Side-chain changes in a minibinder against a DUF484 domain

A lone tyrosine, the only aromatic residue in the site, lay at one end of a helical stretch rich in leucine, isoleucine and lysine. This surface belonged to the target, a DUF484 domain-containing protein from Alteromonadaceae. All structures and effects on binding came from computational models, and none was measured.

Target sequence: MNEASGQQKSQLDDTSSFAEPDGLTEQQVAIYLAKHPEFFVKHPALLEQLQLPHAQKGSVSLVERQSEQLRQKVRLLNSKLTQLISIAKQNEAIYRIYADLNLRVLKCSDISSVQYVLEDVMQEQLNLSSVALKPYKGAFALPEIQRKLFAEKRFKDEAFFFGRLSEHEKKLLFSDQQAESVALLRLGDNGELGILAIGSNDPGHFNPDMDTLLITQLQQFLSILLPKLLAY

Starting binder, 76 residues: SSDEEEAAANARLVAKLLRAIDKFLKKAGASKEEYEETVNRVKEWQGYFFVRQKKKTRKTIREIIELLTDDGDLDN

Backbone model:
């Protein structure tokens, strides 16, 4: 703000013969140019003479600088469009995998078949490390004390838990399979039917901010299916 | 909000994106080929299902709009 300050006496060493405007500030120039958009139309030779600093060329005309900035924005736009298309393609691919999973699960007639389909899809198609369906009935049901532990420690009145489990909890759900991040889903309207656990070797994969649309649909499908299978 | 209100809000955001792209490409003096290529990429994107990761998609759309609407577009 002090470019026209009284300490600019060394700038008065210019021996220019025309009378300089005294106290002309950068702000005054900017205001004038903003109010007079025709200025450079009236002074085309000045526009061609103006040189701007440039990281690669040393200096360039004002017009060249503006053109380069617009070209850079076009390149960034194309990069962002590629990003947007990539997100959409990944979402469609995952949606199709879950749609097939839901159809295959609906055709299952027992819990073992459901577990097999879940393993095939989660481990082979989605490249996740582990998956375990733990109904509260049957040979592999969690003991009641462990059900209460997960409800109180992990779910805490929520339908889902996303995060890291202790080694003891992982052994209870996945036996010896690895899981650096886990999704836990309560099955049933009140969590009364069981737990679905899904693990990933990527510690950032299952996190509290993840999109839950497709996992919620799976949770709902299993919540409808399990009472029909457990009644055997 | 209802699914209809969310869908309407998303449609308005997409319309704002398309207008920002059109305005910017005309300002930048894009060739006919550059304009058509960009439009085709937007059409390709619109052809995919928009069923999940809506927050991430909306964030990316807003980033593009912000990129294309600089100080010159925000002056009154």
């Amino acid at each position: 703000m002090n470019e026209a300050s009284g300490q600019q006496k060394s700038q008065l060493d210019d021996t220019s013969s025309f009378a300089e405007p005294d106290g002309l500030t950068e702000q005054q120039v900017a205001i004038y140019l903003a109010k007079h958009p025709e200025f450079f139309v009236k002074h085309p030779a000045l526009l061609e003479q103006l040189q701007l600093p440039h990281a690669q060329k040393g200096s360039v005309s004002l017009v060249e600088r503006q053109s380069e900035q617009l070209r850079q924005k076009v390149r960034l736009l194309n990069s962002k469009l590629t990003q947007l298309i990539s997100i959409a393609k990944q979402n469609e691919a995952i949606y199709r995998i879950y749609a097939d999973l839901n159809l295959r699960v609906l055709k299952c007639s027992d819990i073992s078949s459901v577990q097999y389909v879940l393993e095939d899809v989660m481990q082979e198609q989605l490249n996740l490390s582990s998956v375990a369906l733990k109904p509260y009935k049957g040979a592999f049901a969690l003991p009641e004390i462990q059900r209460k532990l997960f409800a109180e420690k992990r779910f805490k009145d929520e339908a889902f838990f996303f995060g890291r489990l202790s080694e003891h909890e992982k052994k209870l759900l996945f036996s010896d399979q690895q899981a650096e991040s886990v999704a836990l889903l309560r099955l049933g309207d009140n969590g009364e039917l069981g737990i679905l656990a899904i693990g990933s070797n990527d510690p950032g994969h299952f996190n509290p901010d993840m999109d839950t649309l497709l996992i919620t649909q799976l949770q709902q499908f299993l919540s409808i299916l399990l009472p029909k299978l457990l009644a055997y | 909000s209802s699914d209809e209100e969310e869908a309407a809000a998303n449609a308005r955001l997409v319309a704002k994106l398309l207008r920002a792209i059109d305005k910017f490409l005309k300002k930048a003096g894009a060739s006919k080929e550059e304009y058509e290529e960009t439009v085709n990429r937007v059409k390709e994107w619109q052809g995919y299902f928009f069923v999940r990761q809506k927050k991430k998609t909306r964030k990316t759309i807003r980033e593009i709009i912000e990129l294309l609407t600089d100080d010159g577009d925000l002056d009154n």

The binder's first helix covered target Leu70 to Leu77, its second ran alongside Asn78 to Tyr95, and its third lay against Lys73 to Ile87. Each variant was compared with the template, meaning the best design up to that point.

Changing isoleucine 21 to leucine, isoleucine 61 to leucine and leucine 67 to phenylalanine was predicted to impair binding. The original residues touched target Leu77, Leu84 and the Lys73/Leu76/Leu77 patch, respectively. The replacements were all hydrophobic, suggesting a problem of shape, but no reliable pose emerged to show it.

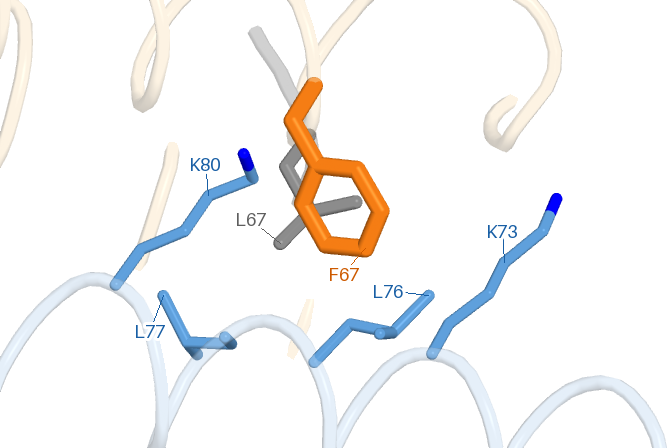
Leucine 67 to phenylalanine near target Lys73, Leu76 and Leu77, with the old side chain gray, the new one orange and target residues blue. In every panel, a dashed line is a polar contact in that particular model; the text goes by what most predictions agree on, which may be fewer bonds.

Alanine 28 to glutamine, glutamine 53 to serine and leucine 67 to aspartate were together predicted to be very harmful. Binder positions 28 and 53 had only grazed the target. The variant could not be placed confidently, but a carboxylate against target Leu76 and Leu77 was a plausible liability.

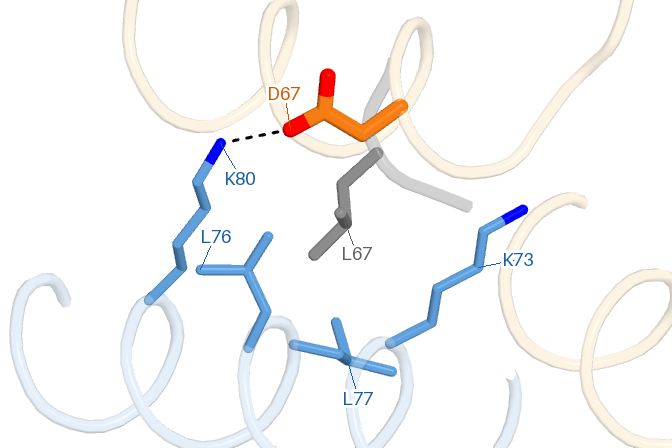
Leucine 67 to aspartate beside target Lys73, Leu76, Leu77 and Lys80.

Leucine 25 to arginine with leucine 68 to phenylalanine was predicted to destabilize the complex greatly. Both leucines lay by target Leu77, the first only marginally in contact. A charge or a bulky ring may have fitted poorly there, although the model gave no dependable arrangement.

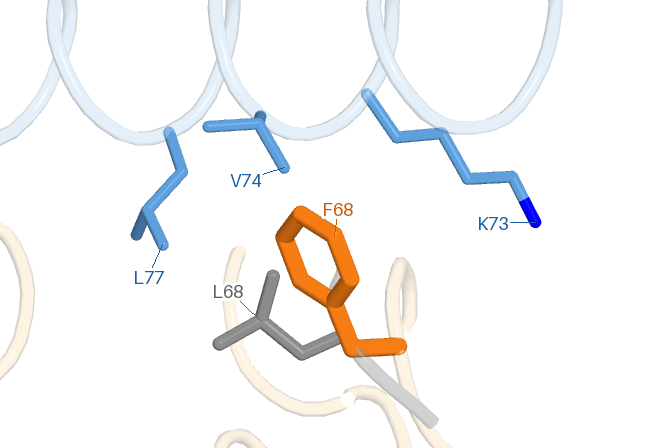
Leucine 68 to phenylalanine near target Lys73, Val74 and Leu77.

The combination of isoleucine 21 to tyrosine, tyrosine 48 to arginine and valine 51 to alanine was predicted to impair binding severely. Binder Tyr48 had rested on target Ala88, Lys89 and Glu92, and Ile21 on Leu77, while Val51 brushed Tyr95 and Leu213. Disturbed packing at both ends of the site may explain why no convincing pose remained.

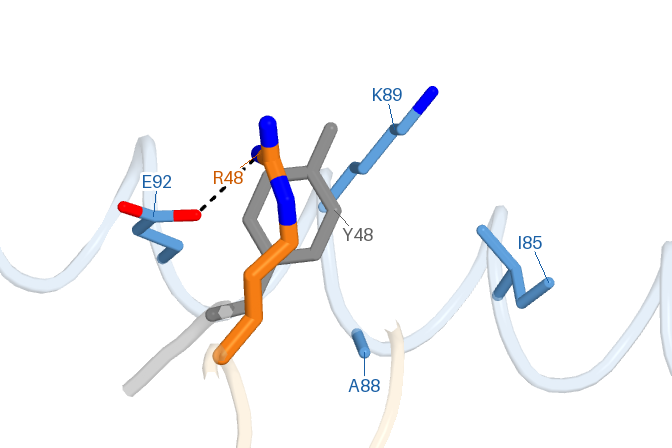
Tyrosine 48 to arginine beside target Ile85, Ala88, Lys89 and Glu92.

For glutamate 44 to tyrosine, isoleucine 64 to proline and leucine 67 to valine, the prediction was again strongly harmful. Binder Glu44 had touched target Ile85, and Ile64 had packed against Lys80 and Leu84. The new pose was uncertain, but proline breaks backbone hydrogen bonding and may have distorted the third helix.

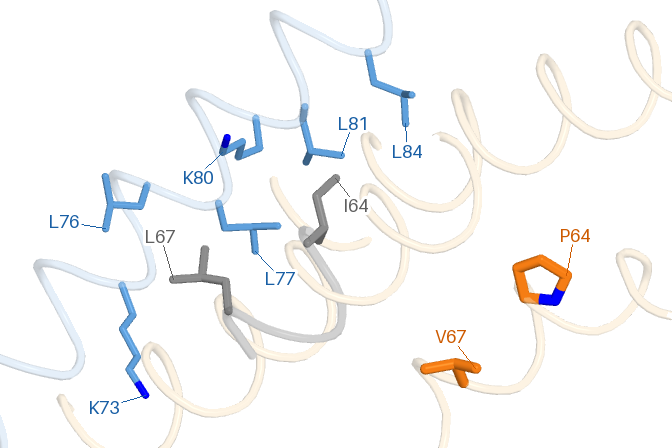
Leucine 67 to valine and isoleucine 64 to proline, overlaid on the earlier pose, along target Lys73 to Leu84.

Arginine 41 to lysine, valine 42 to leucine and leucine 68 to methionine were predicted to be harmless, and the template was kept. Binder Lys41 lacked the arginine's hydrogen bonds to target Asn78 and Thr82 but touched Leu81 and Ile85. Leu42 settled against target Leu81, and Met68 retained Leu77. Those hydrogen bonds thus seemed dispensable, or were offset by packing.

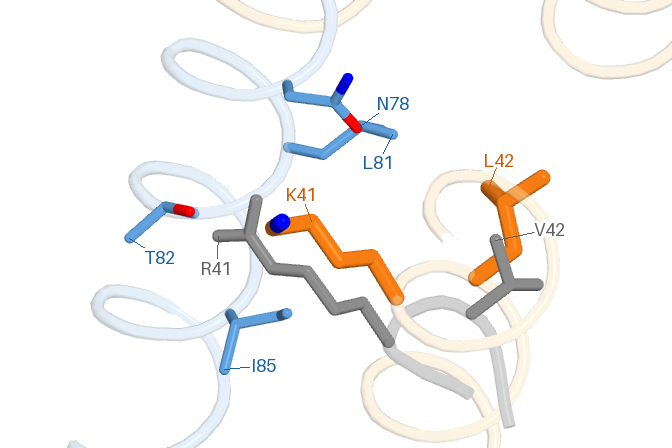
Arginine 41 to lysine and valine 42 to leucine near target Asn78, Leu81, Thr82 and Ile85.

A variant with arginine 41 to serine, lysine 54 to tyrosine and isoleucine 64 to alanine was predicted to destabilize the complex markedly. Binder Lys54 had only skirted target Asp211. Shortening the other two side chains probably uncovered target Leu81 and Leu84, though no trustworthy pose confirmed this.

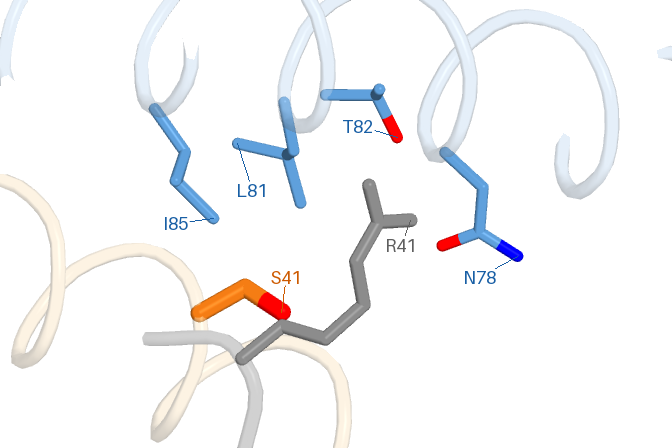
Arginine 41 to serine beside target Asn78, Leu81, Thr82 and Ile85.

Valine 51 to isoleucine with threonine 60 to valine was predicted to improve binding, and this variant became the template. In the loop after the second helix, the longer Ile51 made firm contact with target Leu213. Val60, with a methyl in place of a hydroxyl, kept target Leu84 and added Lys80. Either could have helped by burying more nonpolar surface.

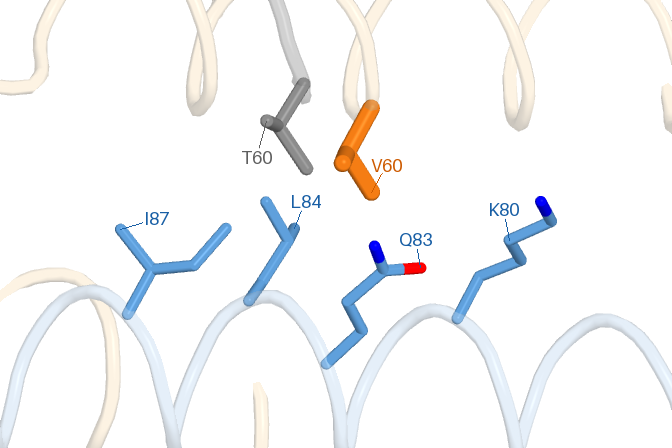
Threonine 60 to valine among target Lys80, Gln83, Leu84 and Ile87.

Alanine 30 to phenylalanine, tryptophan 45 to tyrosine and tyrosine 48 to phenylalanine were predicted to be helpful, and all were carried forward. Binder Phe30 gave its loop a new contact with target Val74. Tyr45 left target Leu84 and lay on Ile85, Ala88 and Lys89, while binder Phe49 moved onto Leu84 and Ala88. Phe48 exchanged target Lys89 for Tyr95 and gained a backbone hydrogen bond with Asn91. The rings appeared to fit better as a group, despite a few contacts lost elsewhere.

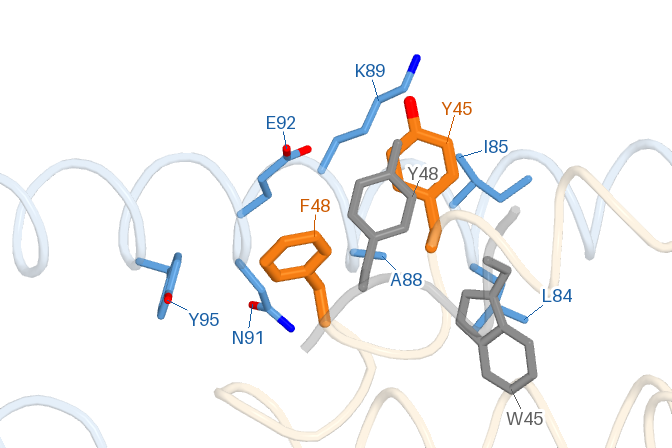
Tyrosine 48 to phenylalanine and tryptophan 45 to tyrosine along target Leu84 to Tyr95.

Phenylalanine 48 to asparagine with isoleucine 51 to tyrosine was predicted to impair binding. Asn48 kept target Ala88 and the Asn91 bond but lost Glu92 and Tyr95. Tyr51 bonded to the backbone of target Asn91 and retained Leu214, giving up Tyr95 and Leu213. The new polar contact apparently did not repay the lost packing.

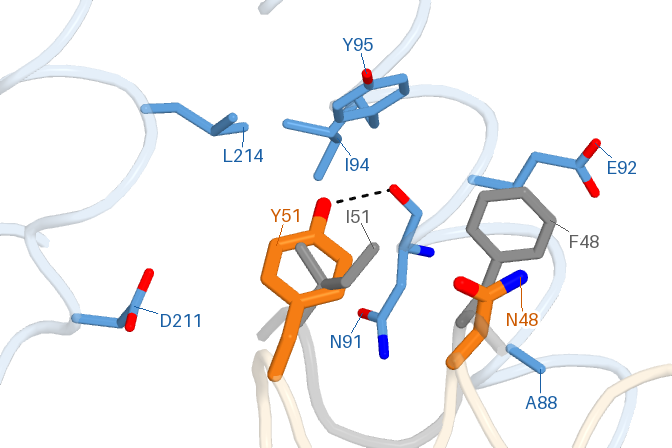
Isoleucine 51 to tyrosine and phenylalanine 48 to asparagine near target Ala88, Asn91, Tyr95 and Leu214.

Arginine 41 to leucine, tyrosine 45 to valine and phenylalanine 48 to tryptophan were predicted to be highly harmful. The binder shifted, with Leu41 touching target Asn78 and Leu81, and Val45 losing Ala88 and Lys89. Trp48 lost target Tyr95 and the Asn91 bond, and binder Phe49 left Leu84 and Ala88. Redistributing bulk along the second helix seemed to have upset its fit.

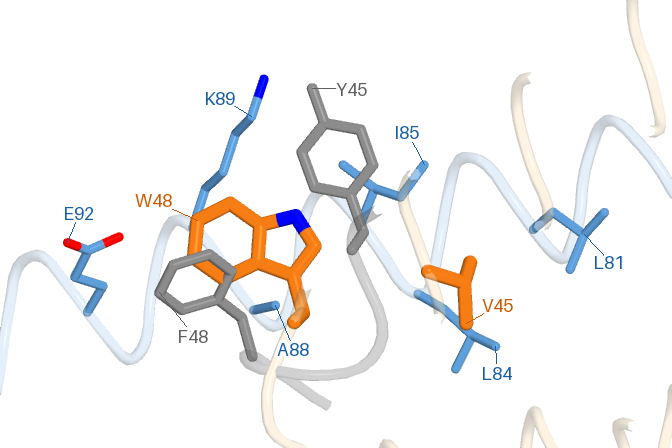
Phenylalanine 48 to tryptophan and tyrosine 45 to valine along target Leu81 to Glu92, with the old binder overlaid on the new pose.

Introducing leucine 17 to arginine, lysine 54 to methionine and leucine 68 to methionine was predicted to destabilize the complex severely. No credible pose was found. Since Met68 had been tolerated earlier, likelier causes were the charge at position 17, near target Leu84, or the loss of the lysine now lying against target Asp211.

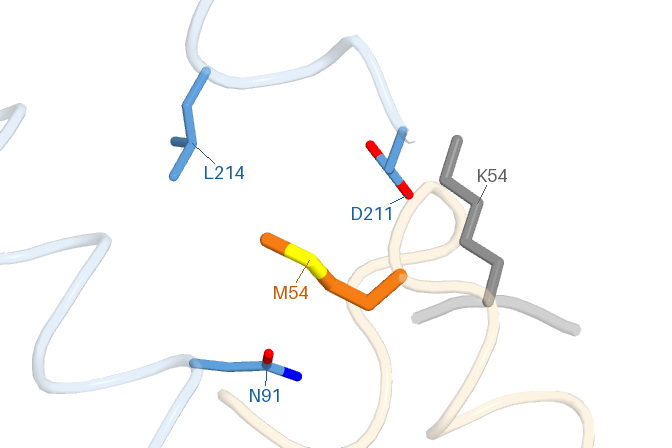
Lysine 54 to methionine near target Asn91, Asp211 and Leu214.

Isoleucine 21 to leucine, phenylalanine 24 to tryptophan and phenylalanine 49 to methionine left predicted binding essentially unchanged and were not adopted. Leu21 reached target Leu77, Trp24 covered the same Leu70, Lys73, Val74 and Leu77 as before, and Met49 kept Leu84 but not Ala88. Hydrophobic coverage was largely preserved.

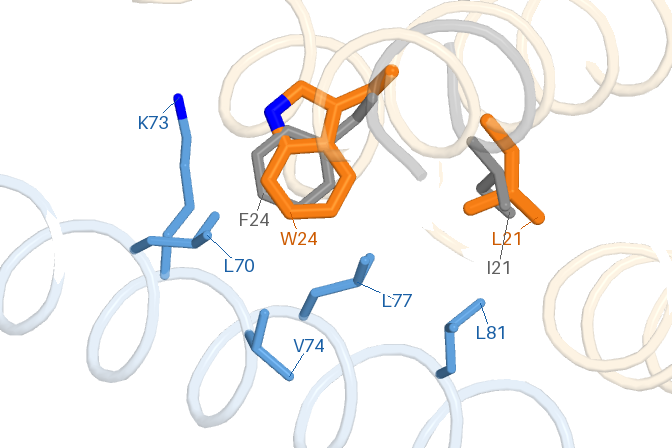
Phenylalanine 24 to tryptophan and isoleucine 21 to leucine along target Leu70 to Leu81.

Phenylalanine 48 to leucine, lysine 55 to glutamate and glutamate 63 to tyrosine were predicted to be neutral, so the template stood. Leu48 lost only target Tyr95, and Glu55 gave up a marginal contact with Asp209. Tyr63 replaced a salt bridge to target Lys80 with packing on Leu76 and Lys80, perhaps an even trade.

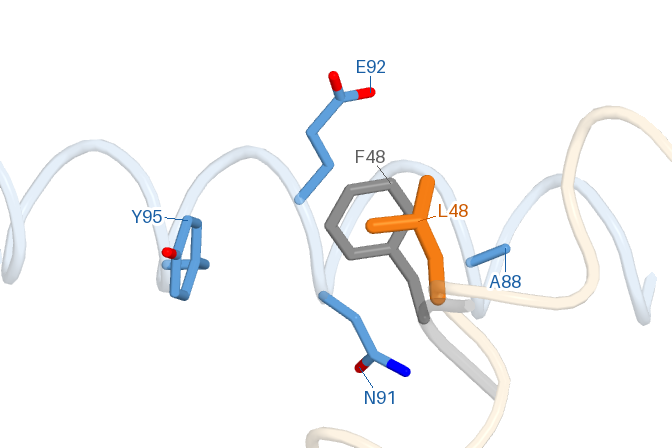
Phenylalanine 48 to leucine beside target Ala88, Asn91, Glu92 and Tyr95.

Phenylalanine 30 to isoleucine, phenylalanine 48 to leucine and leucine 67 to methionine were also predicted to be harmless, without displacing the template. Ile30 lost target Val74, Leu48 again lost Tyr95, and Met67 reproduced the contacts with Lys73, Leu76 and Leu77. Neither ring appeared essential, although binder Leu25 may have compensated by touching target Leu77.

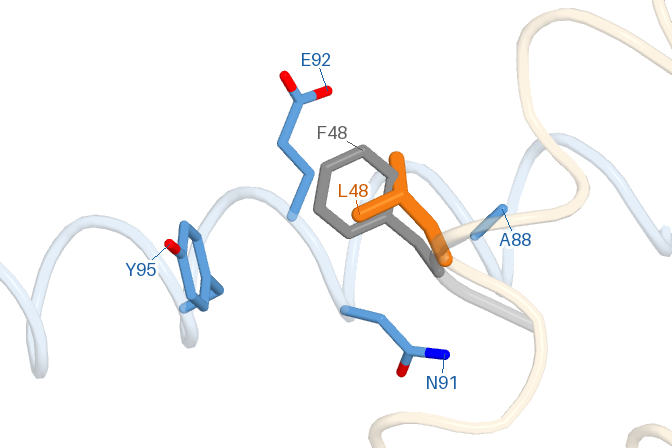
Phenylalanine 48 to leucine near target Ala88, Asn91, Glu92 and Tyr95.

Phenylalanine 30 to tyrosine, arginine 52 to valine and aspartate 71 to proline were predicted to stabilize the complex and were retained. Tyr30 stayed on target Val74. Val52 kept the backbone bond with target Asn91 and traded Ile94 for packing on Asn91 and Leu214, while binder Lys55 reached Asp209. Position 71 had no lasting target contact before or after, so contacts did not explain any contribution from the proline.

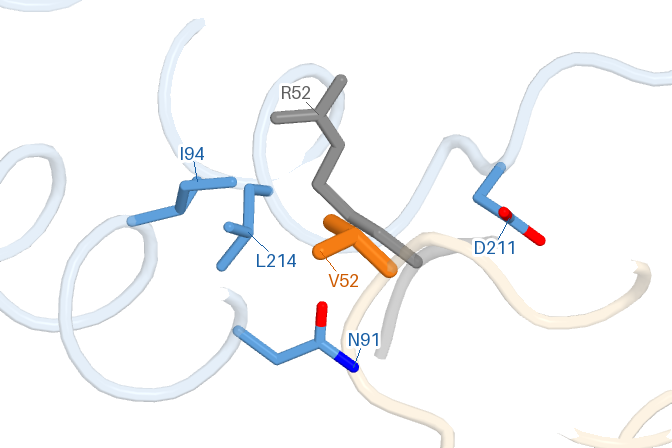
Arginine 52 to valine among target Asn91, Ile94, Asp211 and Leu214.

This variant was the best overall and was predicted to bind far better than the starting design, with a confidently modelled interface. It carried Tyr30, Tyr45, Phe48, Ile51, Val52, Val60 and Pro71.

Final binder: SSDEEEAAANARLVAKLLRAIDKFLKKAGYSKEEYEETVNRVKEYQGFFFIVQKKKTRKVIREIIELLTDPGDLDN

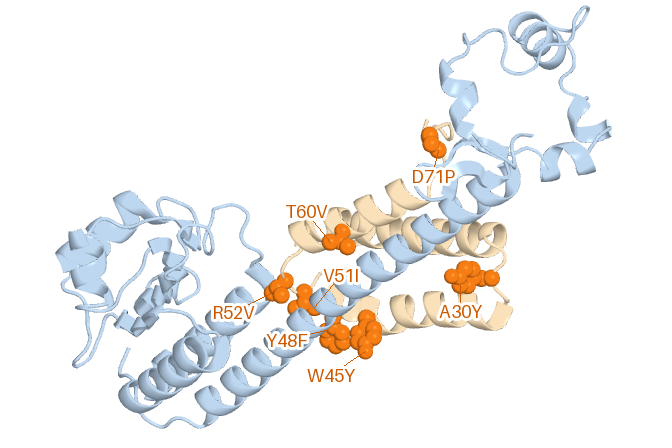
The final complex, with the target pale blue, the binder pale orange and side chains differing from the start as orange spheres.

Overall, the predictions favored continuous hydrophobic coverage of the target helix. Binder Phe24, Leu67 and Leu68 surrounded target Leu77, with tryptophan tolerated at 24 and methionine at 67. Aliphatic residues at binder positions 60, 61 and 64 covered target Leu84, and rings at 45, 48 and 49 gathered around Ala88, with leucine acceptable at 48 and methionine at 49. Branched aliphatic residues at binder positions 51 and 52 suited the corner by target Leu213 and Leu214. Polar contacts completed the interface: backbone bonds with target Asn91, binder Gln53 to target Gln90 and Asn91, binder Lys54 and Lys55 by target Asp211 and Asp209, and binder Glu63 to target Lys80.

The predictions disfavored variants that put charges against the target's leucines, proline or alanine at binder position 64, phenylalanine at 67 or 68, or arginine, asparagine or tryptophan at 48. Because changes always came in groups, each of these preferences remained an inference.